# Mutating an antibody Fv against a ThiS family protein

The Fv covered a stretch of β-strands on a ThiS family protein from unclassified Deltaproteobacteria, along with nearby loops and one side of a helix. Structures and binding changes alike came from a prediction model and its scoring of the interface, not from experiments.

Target sequence: MAEVNIQGIFGNRFLREKFILNLKEGVSIKEVFSKIDSHLKIKFFKKNLKGLSGGIVILVNGQPVRSPSESDISIKDDDQISILRVIAGG

Starting Fv: VH: EVQLQQSGPELVKPGASVKMSCKASGYTFTSALIHWNKQSHGKSLEWIGYIYPRYGITGYNHKFKGKATLTVDKSSSTAYMDVRTLTSEDSAVYYCGRDDLYAFDYWGQGTTLTVSS VL: DVLMTQTPLSLPVSLGDQASISCRSSQTDDPFIYVLNLEWYLQKPGQSPKLLIYKASDRYSGVPDRFSGSGSGTDFTLKISRVEAEDLGVYYCFQDRSNRGTFGGGTKLEIK

A model of the two together, with the target as the first chain:
Amino acid sequence: MAEVNIQGIFGNRFLREKFILNLKEGVSIKEVFSKIDSHLKIKFFKKNLKGLSGGIVILVNGQPVRSPSESDISIKDDDQISILRVIAGG
Amino acid sequence: EVQLQQSGPELVKPGASVKMSCKASGYTFTSALIHWNKQSHGKSLEWIGYIYPRYGITGYNHKFKGKATLTVDKSSSTAYMDVRTLTSEDSAVYYCGRDDLYAFDYWGQGTTLTVSS
Amino acid sequence: DVLMTQTPLSLPVSLGDQASISCRSSQTDDPFIYVLNLEWYLQKPGQSPKLLIYKASDRYSGVPDRFSGSGSGTDFTLKISRVEAEDLGVYYCFQDRSNRGTFGGGTKLEIK
């Protein structure tokens, strides 16, 4: 099962969320973002798929994903996904 | 050496407002959130809300929206909570807590509020 | 609103016993999602609460390894393998989901 860790300020909201996605088969990062938005009842991650500027870092198994809308990465069982807002010097 | 020093006890009449403070030291005030929690005598804790001092971003428990207002003064590293339209149900110990983005890792000593006619 | 139900409300023990405290969330999740946001705090008499466990199972710095947390989704457990006098007090679970923080009702760990 894939583990999701979301931490930081996203829009005008503070998010400190950790949960497990029970995935039977591989899914795209786009689908993961849709599931995150649905779970949190927000419209943020899917809407911002193309624009990760502004200090948002996405890690899949510790490796950065710089263009998630153009990534062909399949998120699988046992993957770890971190979505962090880098809070550096203003 | 992180410390959160809260203001002293308050005795107030119903209908009034009170503003209590939480002075932070031993860390960079703008690097962490400050949360507020309420504990009525002999009861469990209730979460009130948070403030992120860097940008003044707040989030509130719906039960306390319109009742509590959270602010900060960055120059004095102090967080404030204003509680309005006091009733006896507001009598409690109020704690501030630092949130290091994982949990409340440091807590103030508490401010006792007594609302009495 | 999410309710966090702790059981038992009071847990009398002898020193050296094992102790187990349960915390259950009323919020049901999507069957594909198991939440791990859960913290445990200990409040000793006359003191502020202190952090023990965060993210369901991670011990805070300086917390003895006799404390362990487990669980996900709606059911969480705090275990103490050998209760010591310094462990006595009231234990609270806490969960924050989307700016909705809820404490459990507390479990008093006390001498039998």
């Amino acid at each position: 099962m894939a583990e999701v860790n979301i931490q930081g300020i996203f829009g005008n909201r503070f998010l400190r969320e950790k949960f497990i996605l029970n995935l039977k088969e591989g899914v795209s990062i786009k689908e993961v973002f849709s599931k995150i938005d649905s779970h949190l009842k927000i419209k943020f991650f899917k809407k911002n798929l193309k624009g990760l500027s502004g200090g948002i870092v996405i890690l899949v198994n510790g490796q950065p994903v710089r263009s998630p809308s153009e990534s062909d990465i399949s998120i699988k069982d046992d993957d770890q996904i971190s979505i962090l807002r880098v809070i550096a010097g203003g | 050496e992180v410390q959160l020093q809260q203001s002293g006890p308050e005795l107030v009449k119903p209908g009034a407002s009170v503003k209590m403070s939480c002075k932070a030291s031993g860390y960079t005030f703008t690097s962490a959130l400050i949360h507020w929690n309420k504990q009525s005598h002999g009861k469990s804790l209730e979460w009130i809300g948070y403030i992120y001092p860097r940008y003044g971003i707040t989030g509130y428990n719906h039960k306390f929206k319109g009742k509590a207002t959270l602010t900060v003064d960055k120059s004095s590293s102090t967080a404030y909570m204003d509680v309005r339209t006091l009733t006896s149900e507001d009598s409690a110990v109020y704690y501030c807590g630092r949130d290091d983005l994982y949990a409340f890792d440091y807590w103030g000593q508490g401010t006792t509020l007594t609302v009495s006619s | 609103d999410v309710l966090m139900t702790q059981t038992p409300l009071s847990l009398p023990v002898s020193l050296g016993d094992q102790a187990s405290i349960s915390c259950r969330s009323s919020q049901t999740d999507d069957p594909f999602i198991y939440v791990l946001n859960l913290e445990w705090y200990l409040q000793k008499p006359g003191q502020s609460p202190k952090l023990l466990i965060y993210k369901a199972s991670d011990r805070y710095s300086g917390v003895p390894d006799r404390f362990s947390g487990s669980g996900s989704g709606t059911d969480f457990t705090l275990k103490i393998s050998r209760v010591e006098a310094e462990d006595l007090g009231v234990y609270y679970c806490f969960q924050d989901r989307s700016n909705r923080g809820t404490f459990g009702g507390g479990t008093k760990l006390e001498i039998k």

Numbering is sequential along each chain. Binder residues are marked VH or VL, and unmarked residues are the target's. At the start, VH lay against Gln7, Ile9 and Phe14, VL CDR1 ran along Lys18 to Asn22, and acidic residues from both chains met Arg16. Each mutant was made from the parent, the best design at that point.

## VH R54N, VH L101R and VL Y34W

This mutant was inferior by the score. In the parent, VH Arg54 had grazed Ile87 to Gly89, VH Leu101 had rested on Gln7 and Phe14, and VL Tyr34 on Met1 and Ile20. The mutant could not be placed reliably, so contacts could not explain the loss.

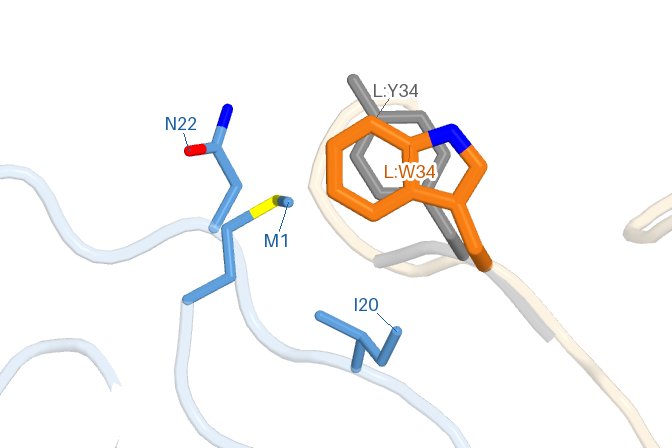
VL Y34W near Met1, Ile20 and Asn22, with the old side chain gray, the new one orange and target residues blue. Only one of the repeated predictions is pictured each time, with dashes for its possible hydrogen bonds; the text goes by what most predictions agree on, which may be fewer bonds.

## VH Y50W, VL L36A and VL N99G

These mutations were predicted to strengthen binding greatly, and the mutant became the parent. VH Trp50 gave up the tyrosine's hydrogen bond to the Phe14 backbone but spread across Ile9, Arg13 and Phe14. VL Ala36 kept the leucine's contacts with Lys18 and Ile20. Where VL Asn99 had hardly reached the target, glycine made a backbone hydrogen bond to Glu17, perhaps through its greater flexibility.

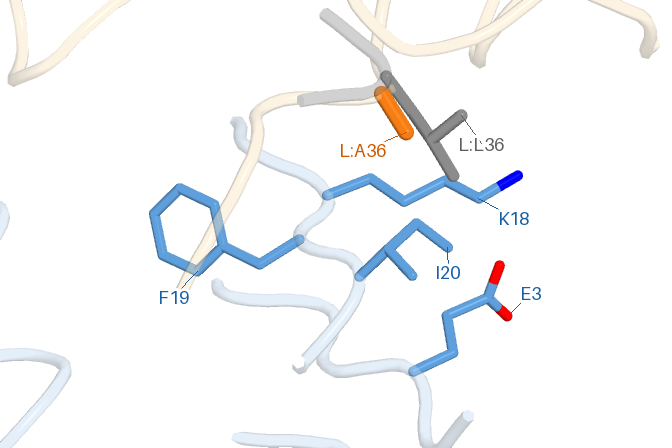
VL L36A beside Lys18, Phe19 and Ile20.

## VH W50Y

This reversion left the modelled interaction about the same and was not kept. Tyrosine regained its hydrogen bond to the Phe14 backbone and lost Ile9 and Arg13. Since either ring served, the preceding gain probably came from one or both VL mutations.

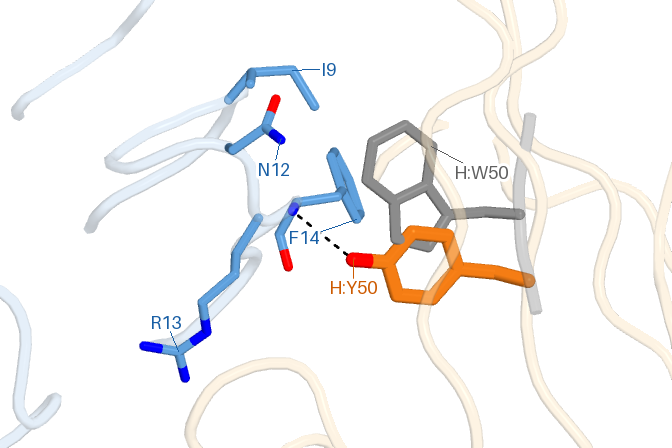
VH W50Y beside Ile9, Arg13 and Phe14.

## VL D96F

The modelled interface improved with VL D96F, which was carried forward. The parent's aspartate had hydrogen-bonded to the Arg16 backbone but sat close to the likewise negative Glu17. Phenylalanine lay against Phe14 and Arg16, plausibly replacing charge repulsion with useful packing.

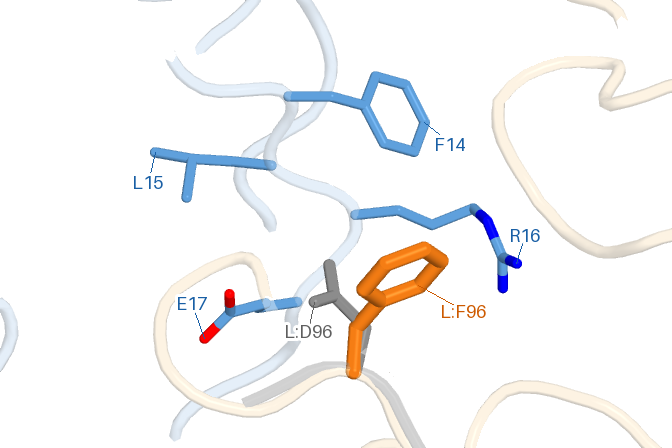
VL D96F among Phe14, Arg16 and Glu17.

## VH W50G, VH L101F and VL Y34T

Predicted binding was essentially unchanged, and the parent stayed. VH Gly50 surrendered most of the tryptophan's contact with Ile9 and Phe14, while VH Phe101 shifted its packing to Gly8, Ile9 and Ile87. VL Thr34 kept the backbone bond to Ile20 and hydrogen-bonded to Asn22. Gains and losses may have cancelled.

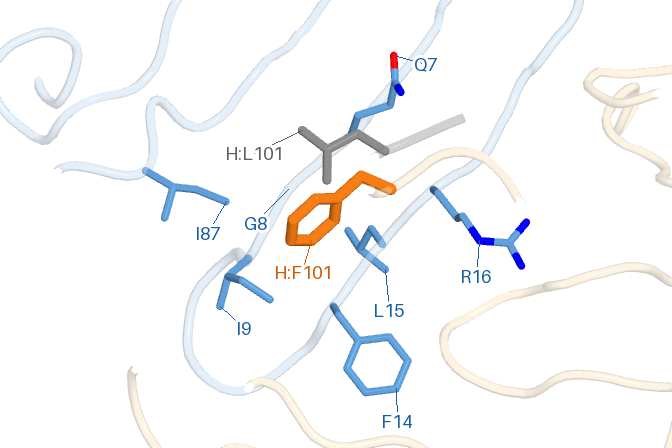
VH L101F near Gly8, Ile9 and Ile87.

## VH L33V and VH Y102S

This pair was superior by the score and entered the parent. VH Val33 still touched Phe14, whereas VH Ser102 lost the tyrosine's packing against Gln7 and its backbone bond to Arg16. Elsewhere, VH Ile57 reached Asn12, and VL Tyr34 met Met1 and Ile20. The local contacts did not explain the gain, though smaller side chains may have let the Fv settle differently.

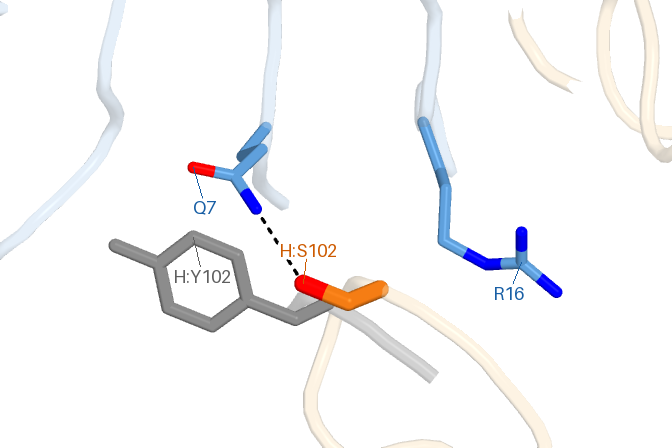
VH Y102S beside Gln7 and Arg16.

## VH L101F, VL F32D and VL S98A

The mutant was level with the parent by the score and was set aside. VH Phe101 added contact with Gly8 and Ile9. VL Asp32 lost the ring's contacts with Leu23 and Lys35 but held the backbone bond to Asn22, just as VL Ala98 held the one to Glu17. Such main-chain bonds can survive a change of side chain.

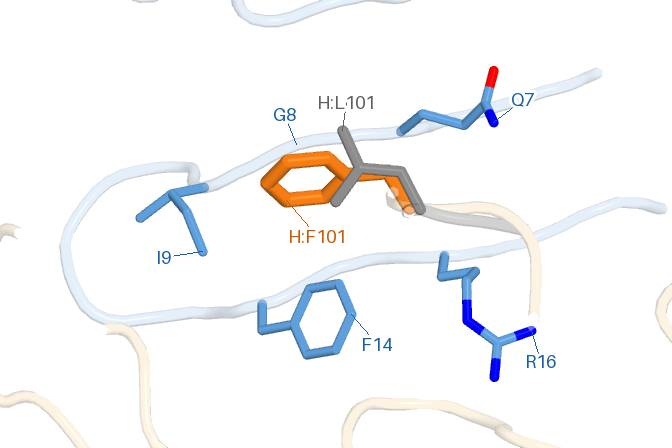
VH L101F near Gly8, Ile9 and Phe14.

## VH L101F and VL S98A

These two mutations made no appreciable difference to predicted binding and were dropped. VH Phe101 again reached Gly8 and Ile9, and VL Ala98 still bonded to Glu17 through its backbone, suggesting that the serine hydroxyl was dispensable.

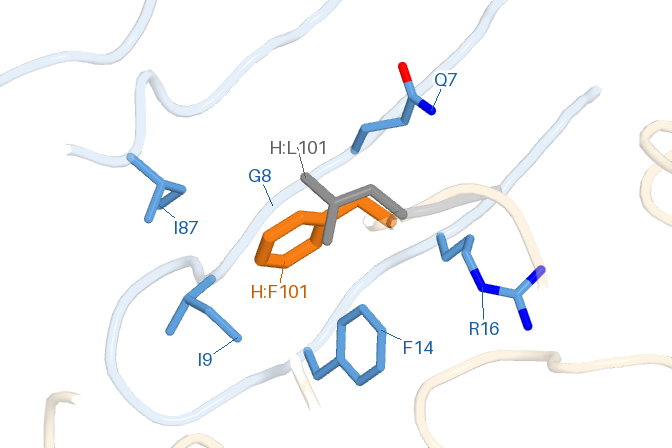
VH L101F with Gln7, Ile9 and Phe14.

## VL F32W and VL A36W

The modelled interaction got weaker with the two tryptophans, so the parent remained. Both kept their backbone bonds, and VL Trp36 touched Lys18 and Ile20 as alanine had. VL Trp32 lay on Asn22 instead of Leu23 and Lys35, and neighbouring VL Ile33 lost the helix residues Lys35 and Ile36. The added bulk may have displaced the loop.

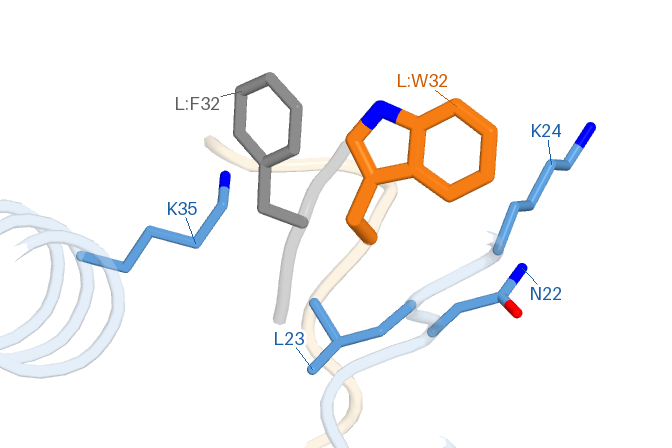
VL F32W near Asn22, Leu23 and Lys35.

## VH L101F

Alone, VH L101F left the modelled interface about as good as before and was not adopted. The ring retained the leucine's Phe14 contact and backbone bond to Gln7, adding Gly8, Ile9 and Ile87. Touching more of the target brought no evident benefit here.

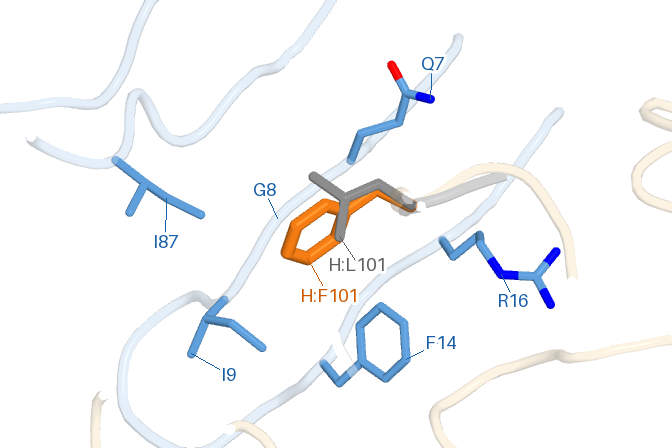
VH L101F among Gly8, Ile9, Phe14 and Ile87.

## VH S102G, VL F96L and VL S98G

This combination was predicted to weaken binding and was discarded. VH Gly102 gained a backbone bond to Arg16 and VL Gly98 one to Arg13, while VL Leu96 still met Phe14 and Arg16. However, VL Asn37 and VL Lys55 lost hydrogen bonds to Arg16 and Lys18, respectively. Looser loops or the missing aromatic ring could have been responsible.

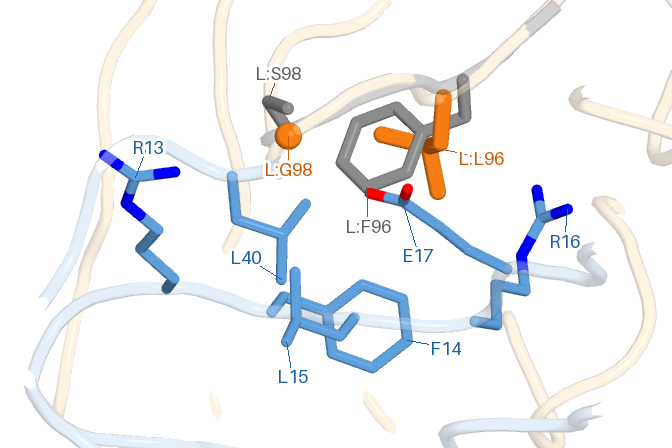
VL F96L and VL S98G near Arg13, Phe14, Arg16 and Glu17.

## VH Y52S, VH L101F and VL F32R

The modelled interface deteriorated, leaving the parent in place. VH Ser52 scarcely reached Ile9, on which the tyrosine had rested, and VL Arg32 put a positive charge beside Lys35. Because VH L101F had been neutral alone, these two changes were the likelier causes.

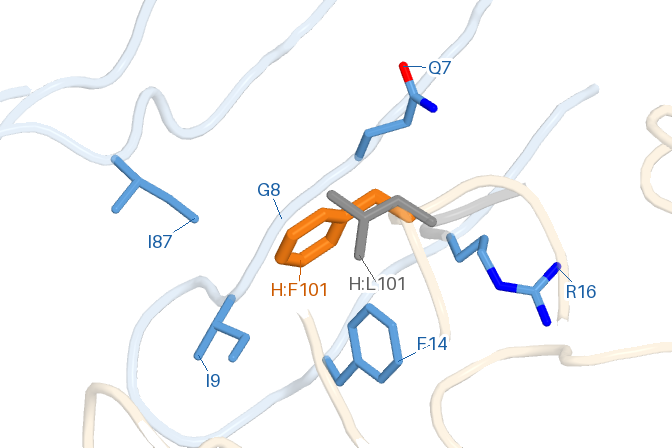
VH L101F beside Gln7, Phe14 and Ile87.

## VH R54Y, VH L101W and VL K55M

By the score this mutant roughly matched the parent, which was retained. VH Tyr54 made no lasting contact where arginine had only brushed Ala88. VH Trp101 extended over Gln7 to Ile9 and Ile87. VL Met55 stayed against Lys18 but lost the hydrogen bonds to Asn5 and Lys18, possibly offsetting gains elsewhere.

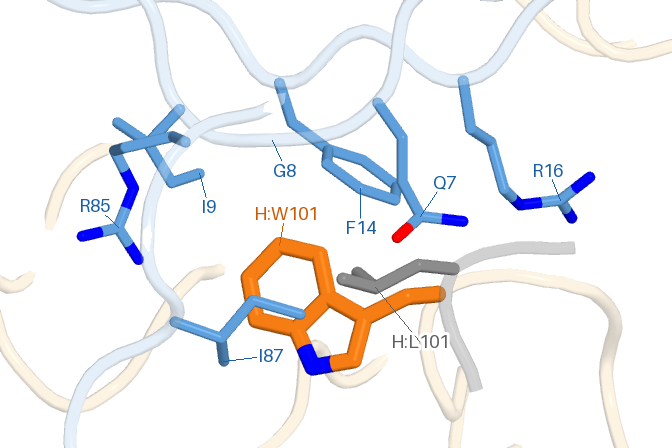
VH L101W among Gln7, Ile9, Phe14 and Ile87.

## VL N37W, VL R97F and VL S98T

These mutations were predicted to weaken binding and went no further. VL Phe97 gained contact with Phe19, His39 and Leu40, and VL Thr98 with Leu40. VL Trp37 also touched more residues, but lacked the asparagine's hydrogen bond to the Arg16 backbone. The extra packing may not have repaid that loss.

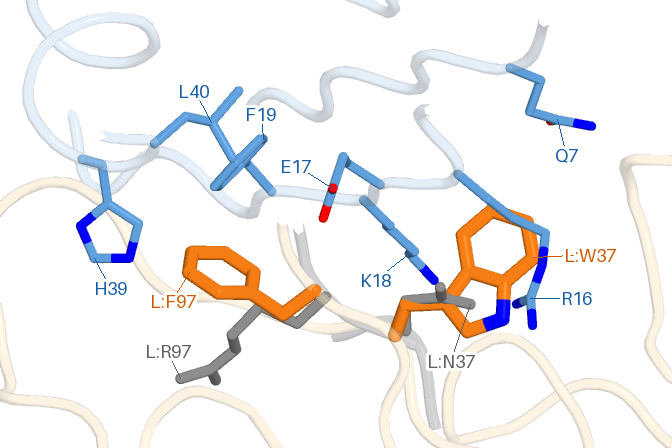
VL N37W and VL R97F near Arg16, Phe19, His39 and Leu40.

## VL D30L and VL I33H

The pair was inferior by the score and was not kept. VL Leu30 lost the aspartate's hydrogen bond to His39. VL Ile33 had nestled among Phe19, Lys35, Ile36 and His39, whereas histidine left that site and paired its backbone with Ile20. VL Phe32 also lost its backbone bond to Asn22, suggesting that the loop had slipped along the strand.

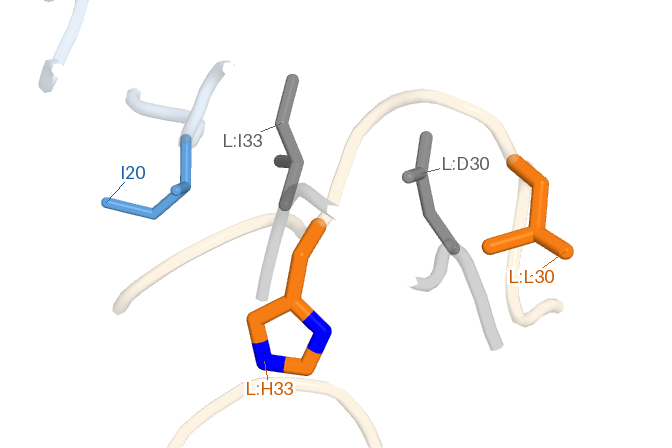
VL I33H and VL D30L with Ile20, the old binder laid onto the new pose.

## VL I33Q and VL F96W

Here the modelled interaction got weaker, and the parent stood. VL Trp96 kept the contacts with Phe14 and Arg16 and added a hydrogen bond to the Phe14 backbone. VL Gln33, like histidine, left the isoleucine's site for Ile20, and the loop's backbone bonds to Asn22 disappeared. The repeated shift suggested that this site preferred a nonpolar side chain, though neither mutation there was tested alone.

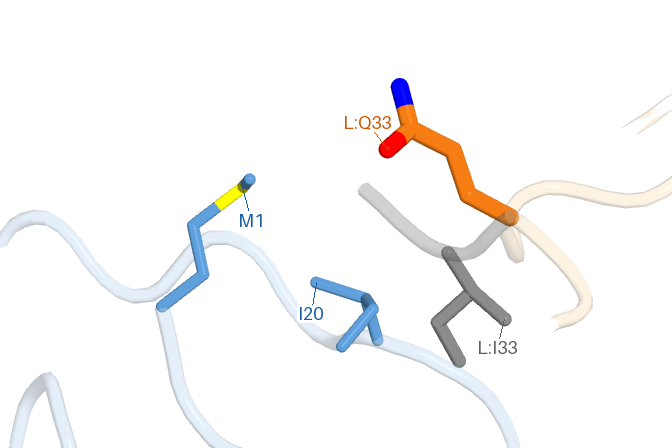
VL I33Q with Met1 and Ile20, the old binder overlaid on the new pose.

## VH Y52W, VL F94V and VL R97I

The modelled interface deteriorated with this set, which was not adopted. VH Trp52 still lay on Ile9, VL Val94 lost a marginal contact with Arg16, and VL Ile97 remained peripheral. The cost may have been indirect, since VL Phe96 lost Phe14 and VL Tyr34 lost its packing against Ile20 and its bond to Asn22.

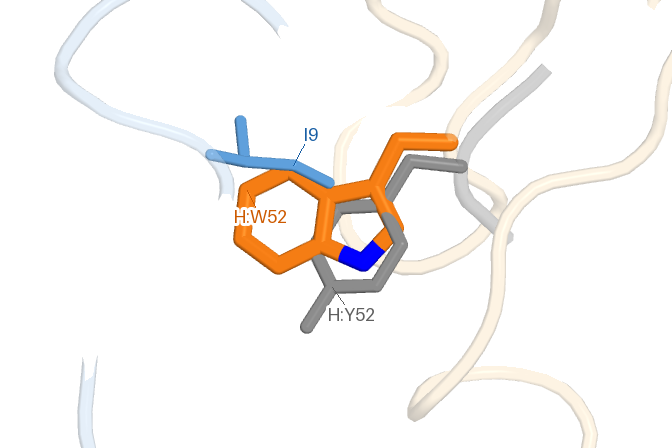
VH Y52W beside Ile9.

## The resulting Fv

The best design carried VH L33V, Y50W and Y102S with VL L36A, D96F and N99G. It was far superior to the start by the score, and its interface was predicted with confidence.

Final Fv: VH: EVQLQQSGPELVKPGASVKMSCKASGYTFTSAVIHWNKQSHGKSLEWIGWIYPRYGITGYNHKFKGKATLTVDKSSSTAYMDVRTLTSEDSAVYYCGRDDLSAFDYWGQGTTLTVSS VL: DVLMTQTPLSLPVSLGDQASISCRSSQTDDPFIYVANLEWYLQKPGQSPKLLIYKASDRYSGVPDRFSGSGSGTDFTLKISRVEAEDLGVYYCFQFRSGRGTFGGGTKLEIK

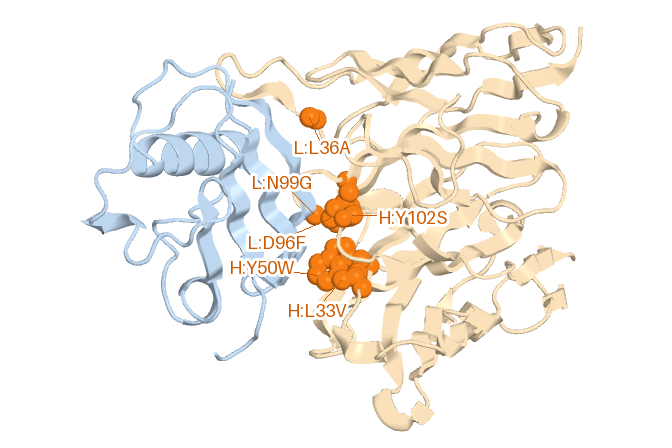
The final complex, with the target pale blue, the binder pale orange and side chains changed from the start as orange spheres.

## What the target wanted from a binder

The predictions favored a VL CDR1 loop whose backbone, at positions 32, 34 and 36, paired with Asn22, Ile20 and Lys18. Nonpolar VL Ile33 sat between Phe19 and the helix, and compact, polar VL Asn37 bonded to the Arg16 backbone.

Around Phe14 and Arg16, they favored phenylalanine over aspartate at VL 96, with VH Asp99 and VL Glu39 supplying the salt bridges. VH Tyr52 covered Ile9, and either tyrosine or tryptophan served at VH 50. Smaller residues at VH 33, VH 102, VL 36 and VL 99 accompanied gains, although none was isolated, while larger rings at VH 101 offered no clear advantage.

The changes to avoid, as inferred from combined mutants, were polar residues at VL 33, positive charge near Lys35, tryptophans crowded into VL CDR1, and sets that removed the rings at VH 52, VL 94 or VL 96.